# Interface swaps in a nanobody against a bacterial tetratricopeptide repeat protein

The target was a bacterial tetratricopeptide repeat protein.

Target sequence: MLEDSTARQPLSNKEKRDLDVEIGFLEGLTKRDPQYVEALQLLGDNYTKRDRFHDGLTVDEHLSRLLPEDSMVYYNLACSYSLTDRIDESITALIKAVHLGYDDSQWMDTDPDLNNVRTDPRYQRIRRQLEVKFSSH

Starting nanobody, numbered sequentially along the chain: EVQLVESGGGLVQAGGSLRLSCAASGFTVRSSLMGWYRQAPGKQRVVVASIYHRGYTFYANSVKGRFTISRDNAKNTVYLQMNSLKPEDTAVYYCARRKGPKGDDAASWGQGTQVTVSS

In silico complex, binder last:
């Protein structure tokens, strides 16, 4: 079960169908109320799990405007930029997530959604900043 | 084999804190919708906190601001930090792998851990 933490988990056909039903429901909710943060967060999760990365990015950009001080929103935005191969934007969002208090360096190093950004030299600078910040706490 | 093992329950005075742990095996917490449920005597089991695979969290209104769900993906473990406890929080608490964000359905349940909050 805990195999390669840097690999994305495949979905069964049933899991895909269940996600598509839930995505449709959440799309309806967020169309009617575009500021419904909890529904947007779930929708972004479901898009990303379903490999709909550009749809996930659109949701995460919207969430960053609604919640501009939320570290998890910026972490997930960095993931969406990484998944869509937008490395500069991913780095910028990850810097902001750490600035705002994101502190799970162990997950950051193993999250498959950050695989594309982890090879960029700026990633190591972010990791050093994170280590310094949390060692003083 | 899927297992969820809760620990950390006990007796605590009102205003106190407890931290519940849920060690999972047989599936990956990181890729699952995880939740904490509670069941007071004579009542249905209801979700009080959830954590989705990208780390977003959701709370029942009765616990928002007091309870914090978290996880350690490397240890495959989910936590519930319960602060400012009230007698109304008295219940058996269950860790679960949820089927989805709607309803109280779960694919897997733990055995439960009793939390008792005295006034």
């Amino acid at each position: 079960m805990l195999e390669d933490s840097t690999a994305r988990q495949p979905l069964s056909n049933k899991e895909k169908r269940d996600l598509d039903v839930e995505i449709g429901f959440l799309e309806g909710l967020t169309k009617r109320d575009p500021q419904y943060v909890e529904a947007l967060q779930l929708l972004g999760d479901n898009y990303t799990k379903r490999d709909r990365f550009h749809d996930g990015l659109t949701v995460d950009e919207h969430l960053s405007r609604l919640l501009p001080e939320d570290s998890m929103v910026y972490y997930n935005l960095a993931c969406s930029y990484s998944l869509t191969d937008r490395i500069d934007e991913s780095i910028t969002a990850l810097i902001k997530a750490v600035h705002l208090g994101y502190d799970d360096s162990q997950w950051m190093d193993t999250d498959p959604d950050l695989n594309n950004v982890r090879t960029d030299p700026r990633y190591q600078r972010i990791r050093r900043q994170l280590e310094v910040k949390f060692s003083s706490h | 084999e899927v297992q969820l093992v809760e620990s950390g329950g006990g007796l605590v005075q009102a205003g106190g804190s407890l931290r519940l742990s849920c060690a999972a095996s047989g599936f990956t917490v990181r890729s699952s919708l995880m939740g904490w449920y509670r069941q007071a005597p004579g009542k249905q089991r209801v979700v009080v906190a959830s954590i989705y695979h990208r780390g977003y969290t959701f709370y029942a209104n009765s616990v928002k601001g007091r309870f914090t769900i978290s996880r350690d993906n490397a240890k495959n473990t989910v936590y519930l930090q319960m602060n400012s406890l009230k007698p109304e929080d008295t219940a058996v608490y269950y860790c679960a792998r949820r089927k989805g964000p709607k309803g109280d359905d779960a694919a897997s349940w733990g055995q439960g851990t009793q939390v008792t909050v005295s006034s």

All structures and binding outcomes described here were computational estimates, and none was measured.

## 1. R30Y

The swap R30Y, in CDR1, was expected to leave affinity about unchanged. Arginine had rested against target W107, and tyrosine kept that contact while adding a hydrogen bond to the backbone of target S5. The extra bond brought no evident benefit, so the starting design remained the template, the running best on which each candidate was built.

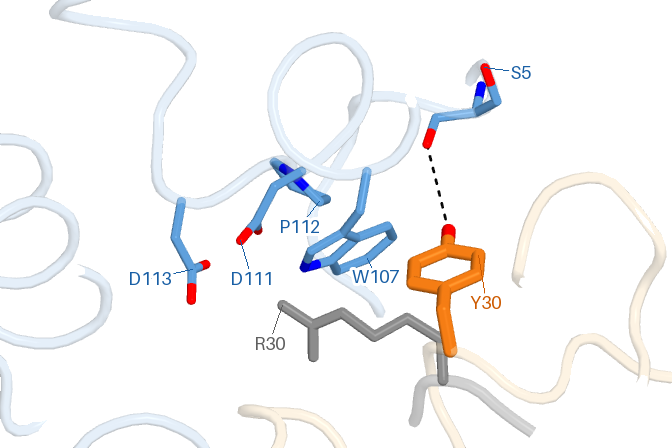
R30Y beside target S5 and W107, with the old side chain in gray, the new one in orange and target residues in blue. Throughout, dashed lines are the polar contacts of just the one model drawn; the description keeps to bonds found in a majority of the models.

## 2. Y52I and F58L

Together, the CDR2 swaps Y52I and F58L were expected to reduce affinity greatly. In the template, Y52 lay against target L42 and D45, and F58 against target E38 and L42. The candidate could not be placed reliably on the target and was dropped. Smaller aliphatic side chains may have fitted this helical surface less well, but the effects of the swaps could not be separated.

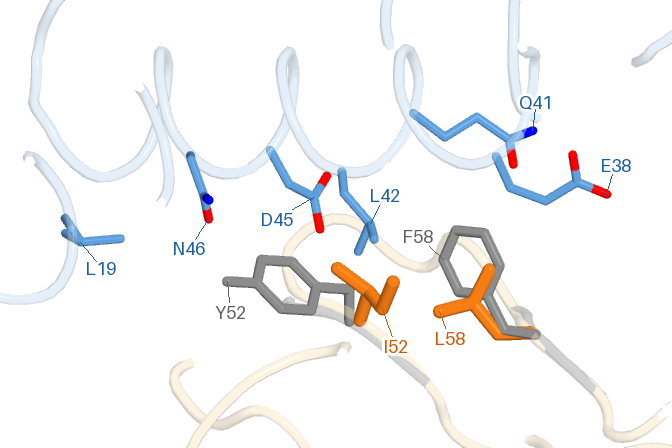
Y52I and F58L laid onto the template's pose, near target E38, L42 and D45.

## 3. H53Q and G55A

A large loss of affinity was predicted for H53Q with G55A, also in CDR2. H53 had leaned on target K49, whereas G55 only grazed target M72. No dependable binding mode emerged afterward. Loss of the histidine ring, a new methyl group in a tight part of the loop, or both could have been responsible, and the template was kept.

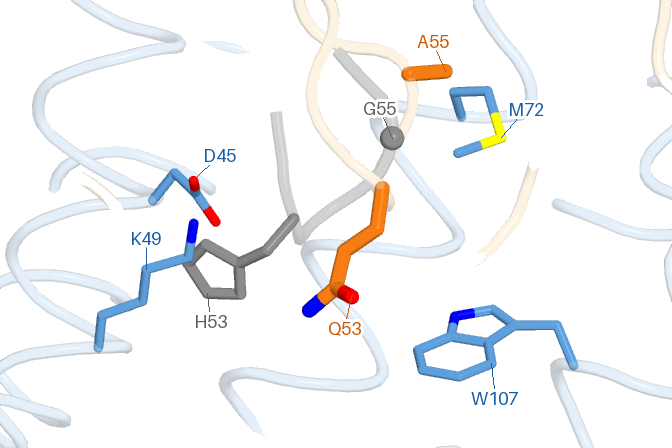
H53Q and G55A with target D45, K49, M72 and W107.

## 4. Y52E

On its own, Y52E was expected to reduce affinity sharply. The tyrosine had contacted target L42 and D45, and with glutamate the position of the nanobody became uncertain. Charge repulsion was a plausible cause, since the swap would bring a carboxylate close to that of target D45. It was not retained.

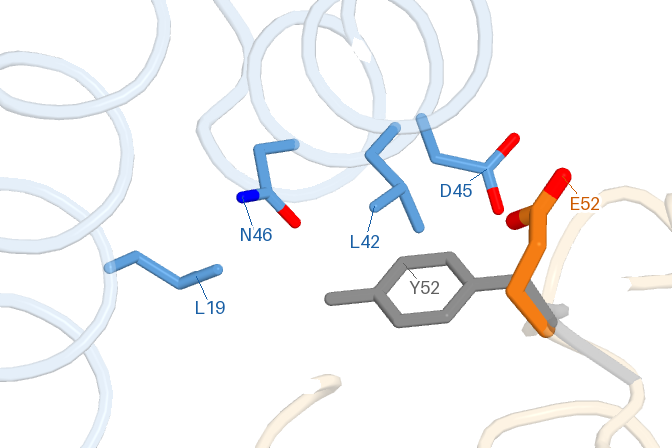
Y52E superimposed on the template's pose, with target L19, L42, D45 and N46.

## 5. Y56F

The CDR2 swap Y56F was expected to reduce affinity and was set aside. Y56 had packed against target Q41 and M72 and formed a hydrogen bond to target N76. The candidate gave no trustworthy pose in which to examine the new ring. Because phenylalanine lacks only the hydroxyl, the result suggested that this group, probably through its hydrogen bond, helped seat the loop.

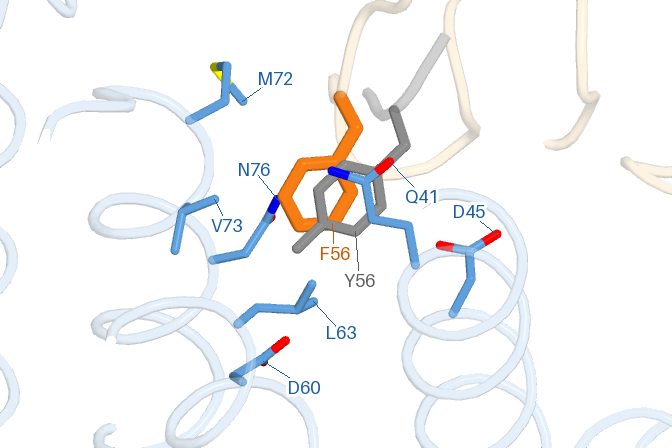
Y56F among target Q41, M72, V73 and N76.

## 6. R30N and R54Y

Predicted affinity fell steeply when R30N was combined with R54Y. R30 had touched only target W107. R54, in CDR2, had formed salt bridges with target D45 and D60 and hydrogen bonds with target G44, T48 and N76. The candidate had no well-defined placement and was discarded. Loss of the R54 network seemed the likelier cause, although this pair did not isolate it.

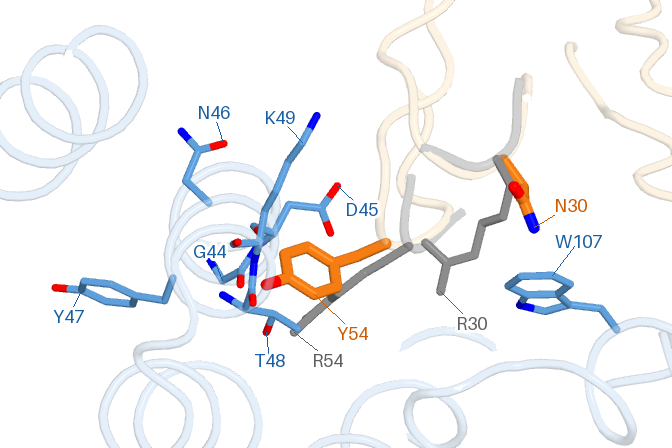
R30N and R54Y laid onto the template's pose, near target G44, D45, T48 and W107.

## 7. R54S

The single swap R54S was expected to reduce affinity greatly, and the template stood. No reliable complex was obtained. Serine is neutral and probably too short to reach the groups that arginine had engaged on target D45, T48 and D60. With no other swap involved, the loss pointed to a need for a long, positively charged side chain at this acidic site.

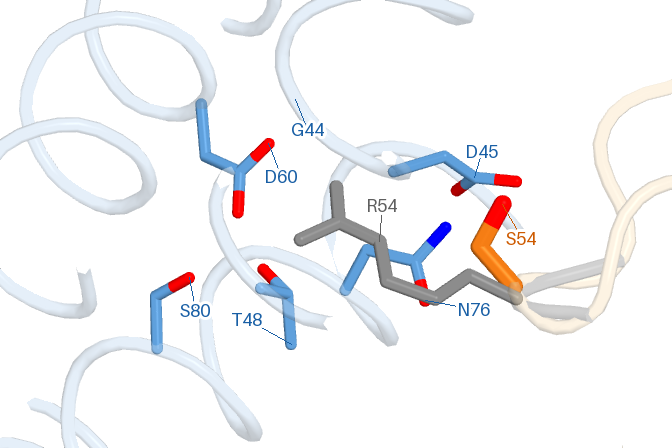
R54S overlaid on the template's pose, with target D45, T48, D60 and N76.

## 8. T28E and Y56L

The candidate carrying T28E and Y56L was predicted to bind far more weakly and was rejected. T28, in CDR1, had only brushed target L2, while Y56 had engaged target Q41, M72 and N76. The new contacts could not be assigned with confidence. Leucine lacks both the ring and the hydroxyl of tyrosine, which could account for the loss, but the added charge at binder position 28 may also have contributed.

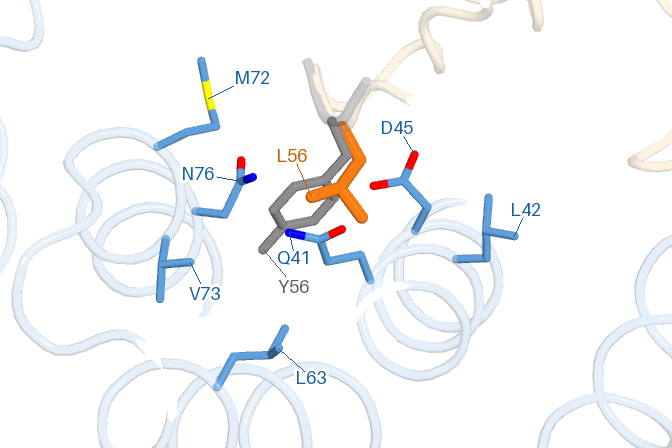
Y56L laid onto the template's pose, near target Q41, M72, V73 and N76.

## 9. Y52K and K102V

Pairing Y52K with the CDR3 swap K102V was expected to have little net effect on affinity. K52 lay against target L42 and D45, as tyrosine had. V102 gave up the contact that lysine had made with target F25, while binder Y56 gained one with target V73. The contrast with Y52E suggested that the surroundings of target D45 tolerated positive charge better than negative charge. Neither swap was carried forward.

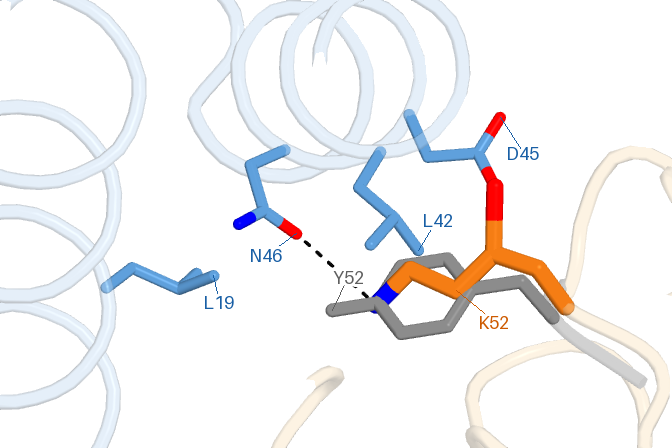
Y52K beside target L19, L42, D45 and N46.

## 10. Y56P

Y56P was expected to reduce affinity severely and was not kept. The tyrosine's contacts with target Q41, M72 and N76 gave way to a complex too uncertain to interpret. Proline removes the ring and hydroxyl and also restricts the backbone, so it may have distorted CDR2 as well. Like phenylalanine and leucine, it has no side-chain group able to form a hydrogen bond with target N76.

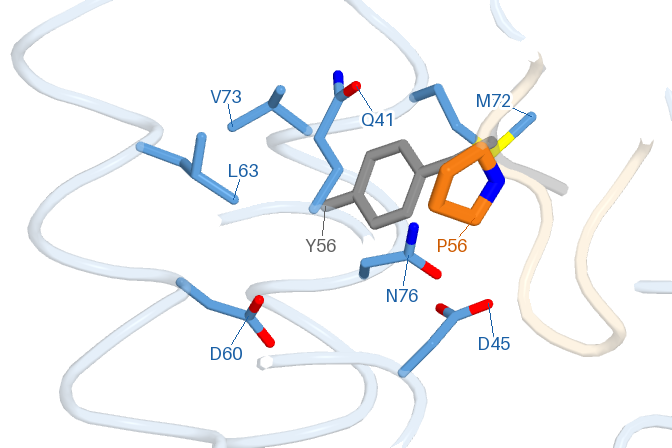
Y56P superimposed on the template's pose, among target Q41, M72, V73 and N76.

## 11. P101I

In CDR3, P101I was expected to enhance affinity, and this candidate became the template. Proline had contacted only target E22. Isoleucine kept that contact, added a hydrogen bond from its backbone to the same residue, and reached target F25, L26 and L42. The gain plausibly had two sources: replacing proline freed a backbone NH to act as a donor, and the branched side chain covered a hydrophobic patch on the target's helices.

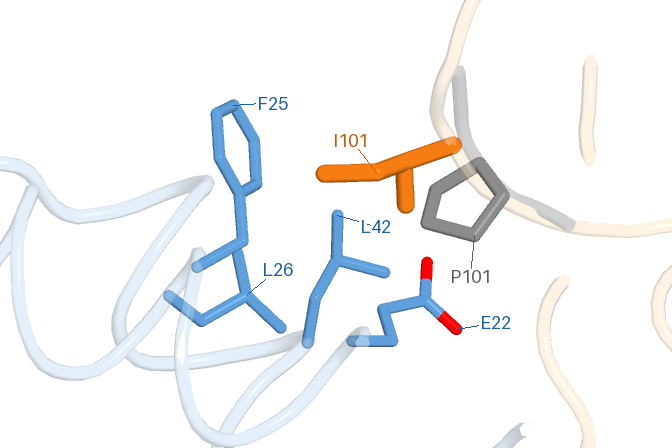
P101I with target E22, F25, L26 and L42.

## 12. G55S

Made on the new template, G55S was expected to reduce affinity. Serine settled against target M72, which glycine had scarcely reached. Next to it, however, binder R54 lost its salt bridge with target D45 and gained a hydrogen bond to the backbone of target G44. In this setting the added side chain apparently shifted the arginine into a less favorable arrangement, and the template was left as it was.

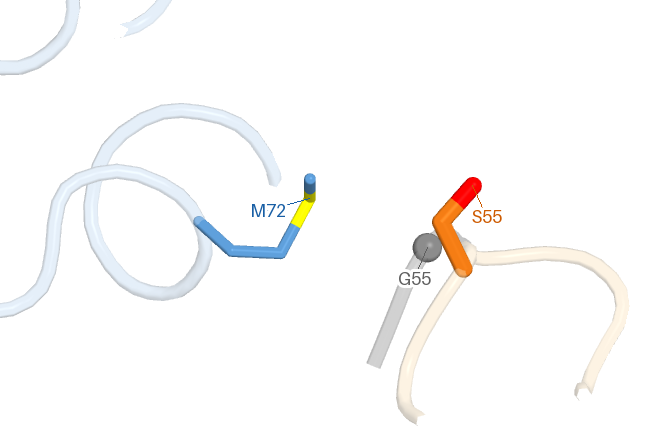
G55S next to target M72.

## 13. R30S

No appreciable change in affinity was predicted for R30S, and the template kept its arginine. Serine still contacted target W107, despite being much shorter and uncharged. Since arginine, tyrosine and serine all fared similarly, side-chain identity at binder position 30 appeared to matter little.

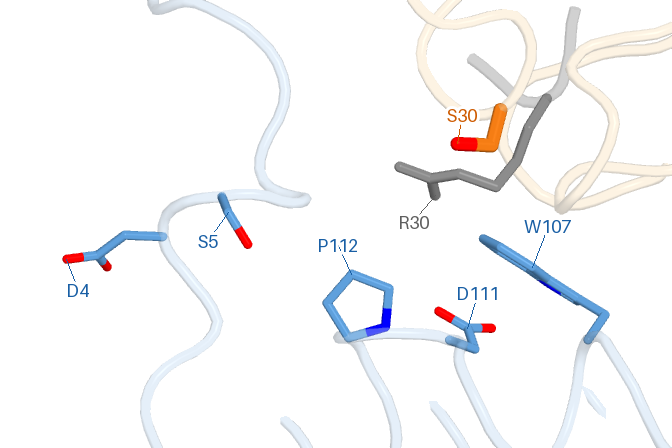
R30S near target S5, W107, D111 and P112.

## 14. T28S and R54Q

Introducing T28S with R54Q was expected to reduce affinity greatly. In this template, T28 formed a hydrogen bond to target E3, and R54 held its salt bridges with target D45 and D60. The candidate lacked a credible pose and was dropped. Glutamine can form hydrogen bonds but carries no charge, so the result agreed with the other replacements of R54, though a contribution from T28S could not be excluded.

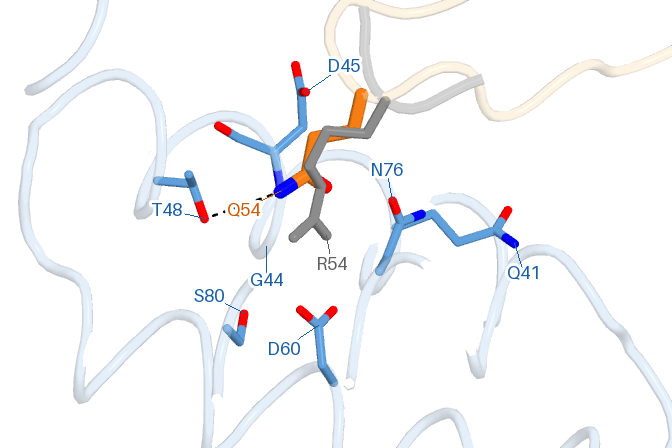
R54Q among target G44, D45, T48, D60 and N76.

## 15. Y52S and G55S

Combined, Y52S and G55S were expected to enhance affinity greatly, and both entered the template. Y52 had rested on target L42, whereas S52 formed a hydrogen bond to target D45. S55 made fuller contact with target M72 than glycine had. Elsewhere in the binder, the H53 backbone gained a hydrogen bond to target D45, and I101 extended onto target E38 and A39.

G55S alone had lowered predicted affinity on the same template, so the gain depended on Y52S, either by itself or in cooperation with S55. Replacing the bulky ring with a small hydrogen-bond donor may have let CDR2 and CDR3 settle closer to the target.

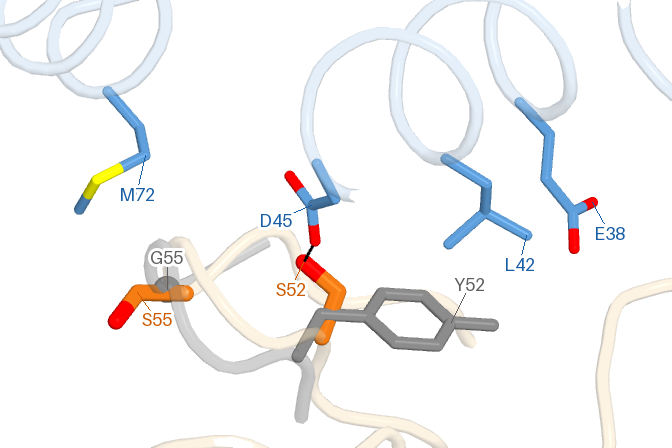
Y52S and G55S with target E38, L42, D45 and M72.

## 16. F58Y and K99S

Lower affinity was predicted when F58Y was paired with K99S, and neither was adopted. Y58 preserved the contacts of phenylalanine with target E38, Q41 and L42 and added a hydrogen bond to target Q41. In CDR3, K99 had made no consistent contact, and S99 only skimmed target E22. These contacts did not explain the loss or show which swap caused it.

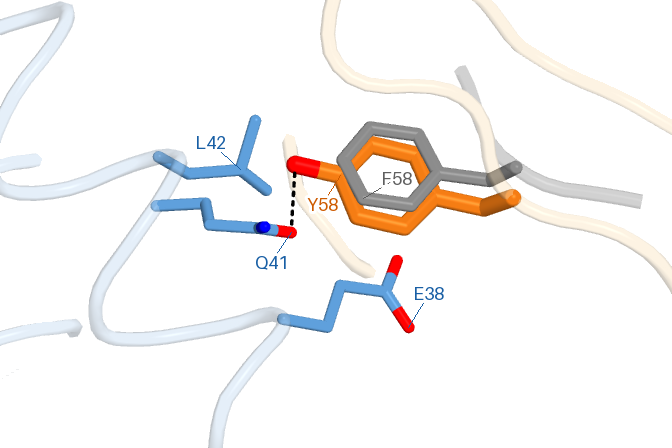
F58Y against target E38, Q41 and L42.

## 17. I101H

The swap I101H was expected to reduce affinity, so isoleucine stayed in the template. It had spread across target F25, L26, L29, E38, A39 and L42. Histidine retained the backbone hydrogen bond to target E22 but packed only against target L42. The more polar ring probably suited this largely hydrophobic patch less well, which implied that the side chain of I101 mattered in addition to its backbone.

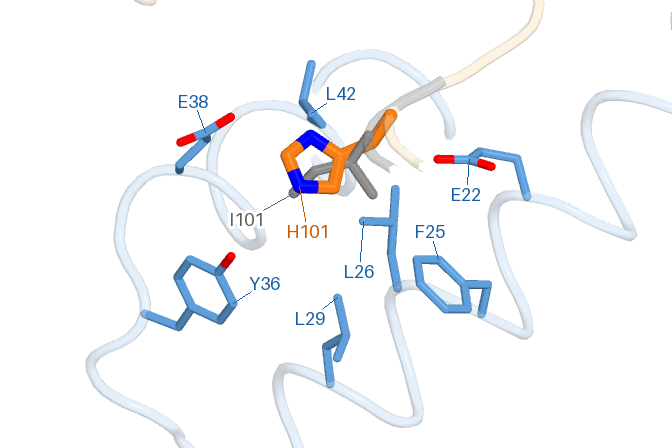
I101H near target E22, F25, L26, L29 and L42.

## 18. S31G and K102P

Together, S31G and K102P were expected to enhance affinity, and both were kept. In CDR1, G31 preserved the backbone hydrogen bond that serine had made to target K49. K102 had touched only target F25, whereas P102 nestled among target L26, L29, Y36, E38, A39 and L42.

Other binder contacts shifted as well. I101 gave up target E38 and A39 and packed against target E22, G100 took over the backbone hydrogen bond to that glutamate, and H53 gained contact with target K49. The fit of the nonpolar proline ring in the hydrophobic patch offered a plausible explanation, but neither swap was tested alone.

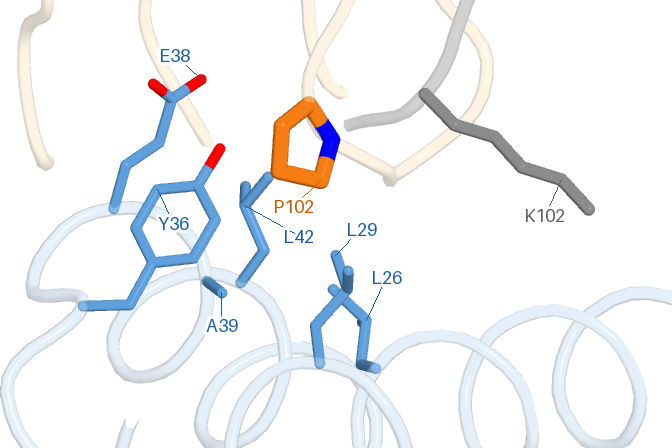
K102P with the previous binder laid onto the new pose, among target L26, L29, Y36, E38, A39 and L42.

## The best design and what the predictions favored

Candidate 18 ranked highest overall. It carried S31G, Y52S, G55S, P101I and K102P, had a confidently modelled interface, and was expected to bind far more strongly than the starting nanobody.

Final sequence: EVQLVESGGGLVQAGGSLRLSCAASGFTVRGSLMGWYRQAPGKQRVVVASISHRSYTFYANSVKGRFTISRDNAKNTVYLQMNSLKPEDTAVYYCARRKGIPGDDAASWGQGTQVTVSS

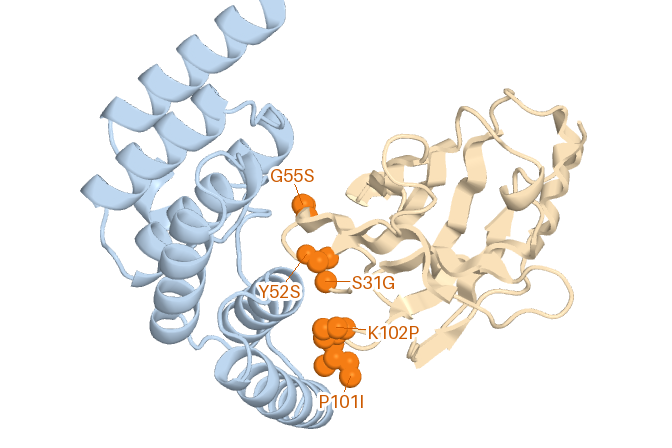
The whole final complex, with the target in pale blue, the binder in pale orange and the side chains that differ from the start as orange spheres.

The predictions favored a binder that met an acidic, polar site with CDR2 and a hydrophobic patch with CDR3. In CDR2, they favored arginine at position 54, paired with target D45 and D60, and tyrosine at 56, with its ring against target Q41 and M72 and a hydrogen bond to target N76. A small donor, serine, suited position 52 beside target D45, while serine at 55 was favored only in its company. Binder H53 and F58 were best retained, although each was changed only as part of a pair.

In CDR3, the preferred side chains were nonpolar: isoleucine at 101 and, in a design that also carried G31, proline at 102. Together they covered target F25, L26, L29 and L42, while the loop's backbone formed a hydrogen bond to target E22. Position 30 in CDR1 was comparatively permissive.

The predictions argued against removing the positive charge at binder position 54, losing the hydroxyl or ring at 56, placing an acid at 52, or putting a polar ring at 101. An added hydrogen bond did not by itself ensure a gain, and the favored candidates all extended their hydrophobic contact while keeping R54 and Y56.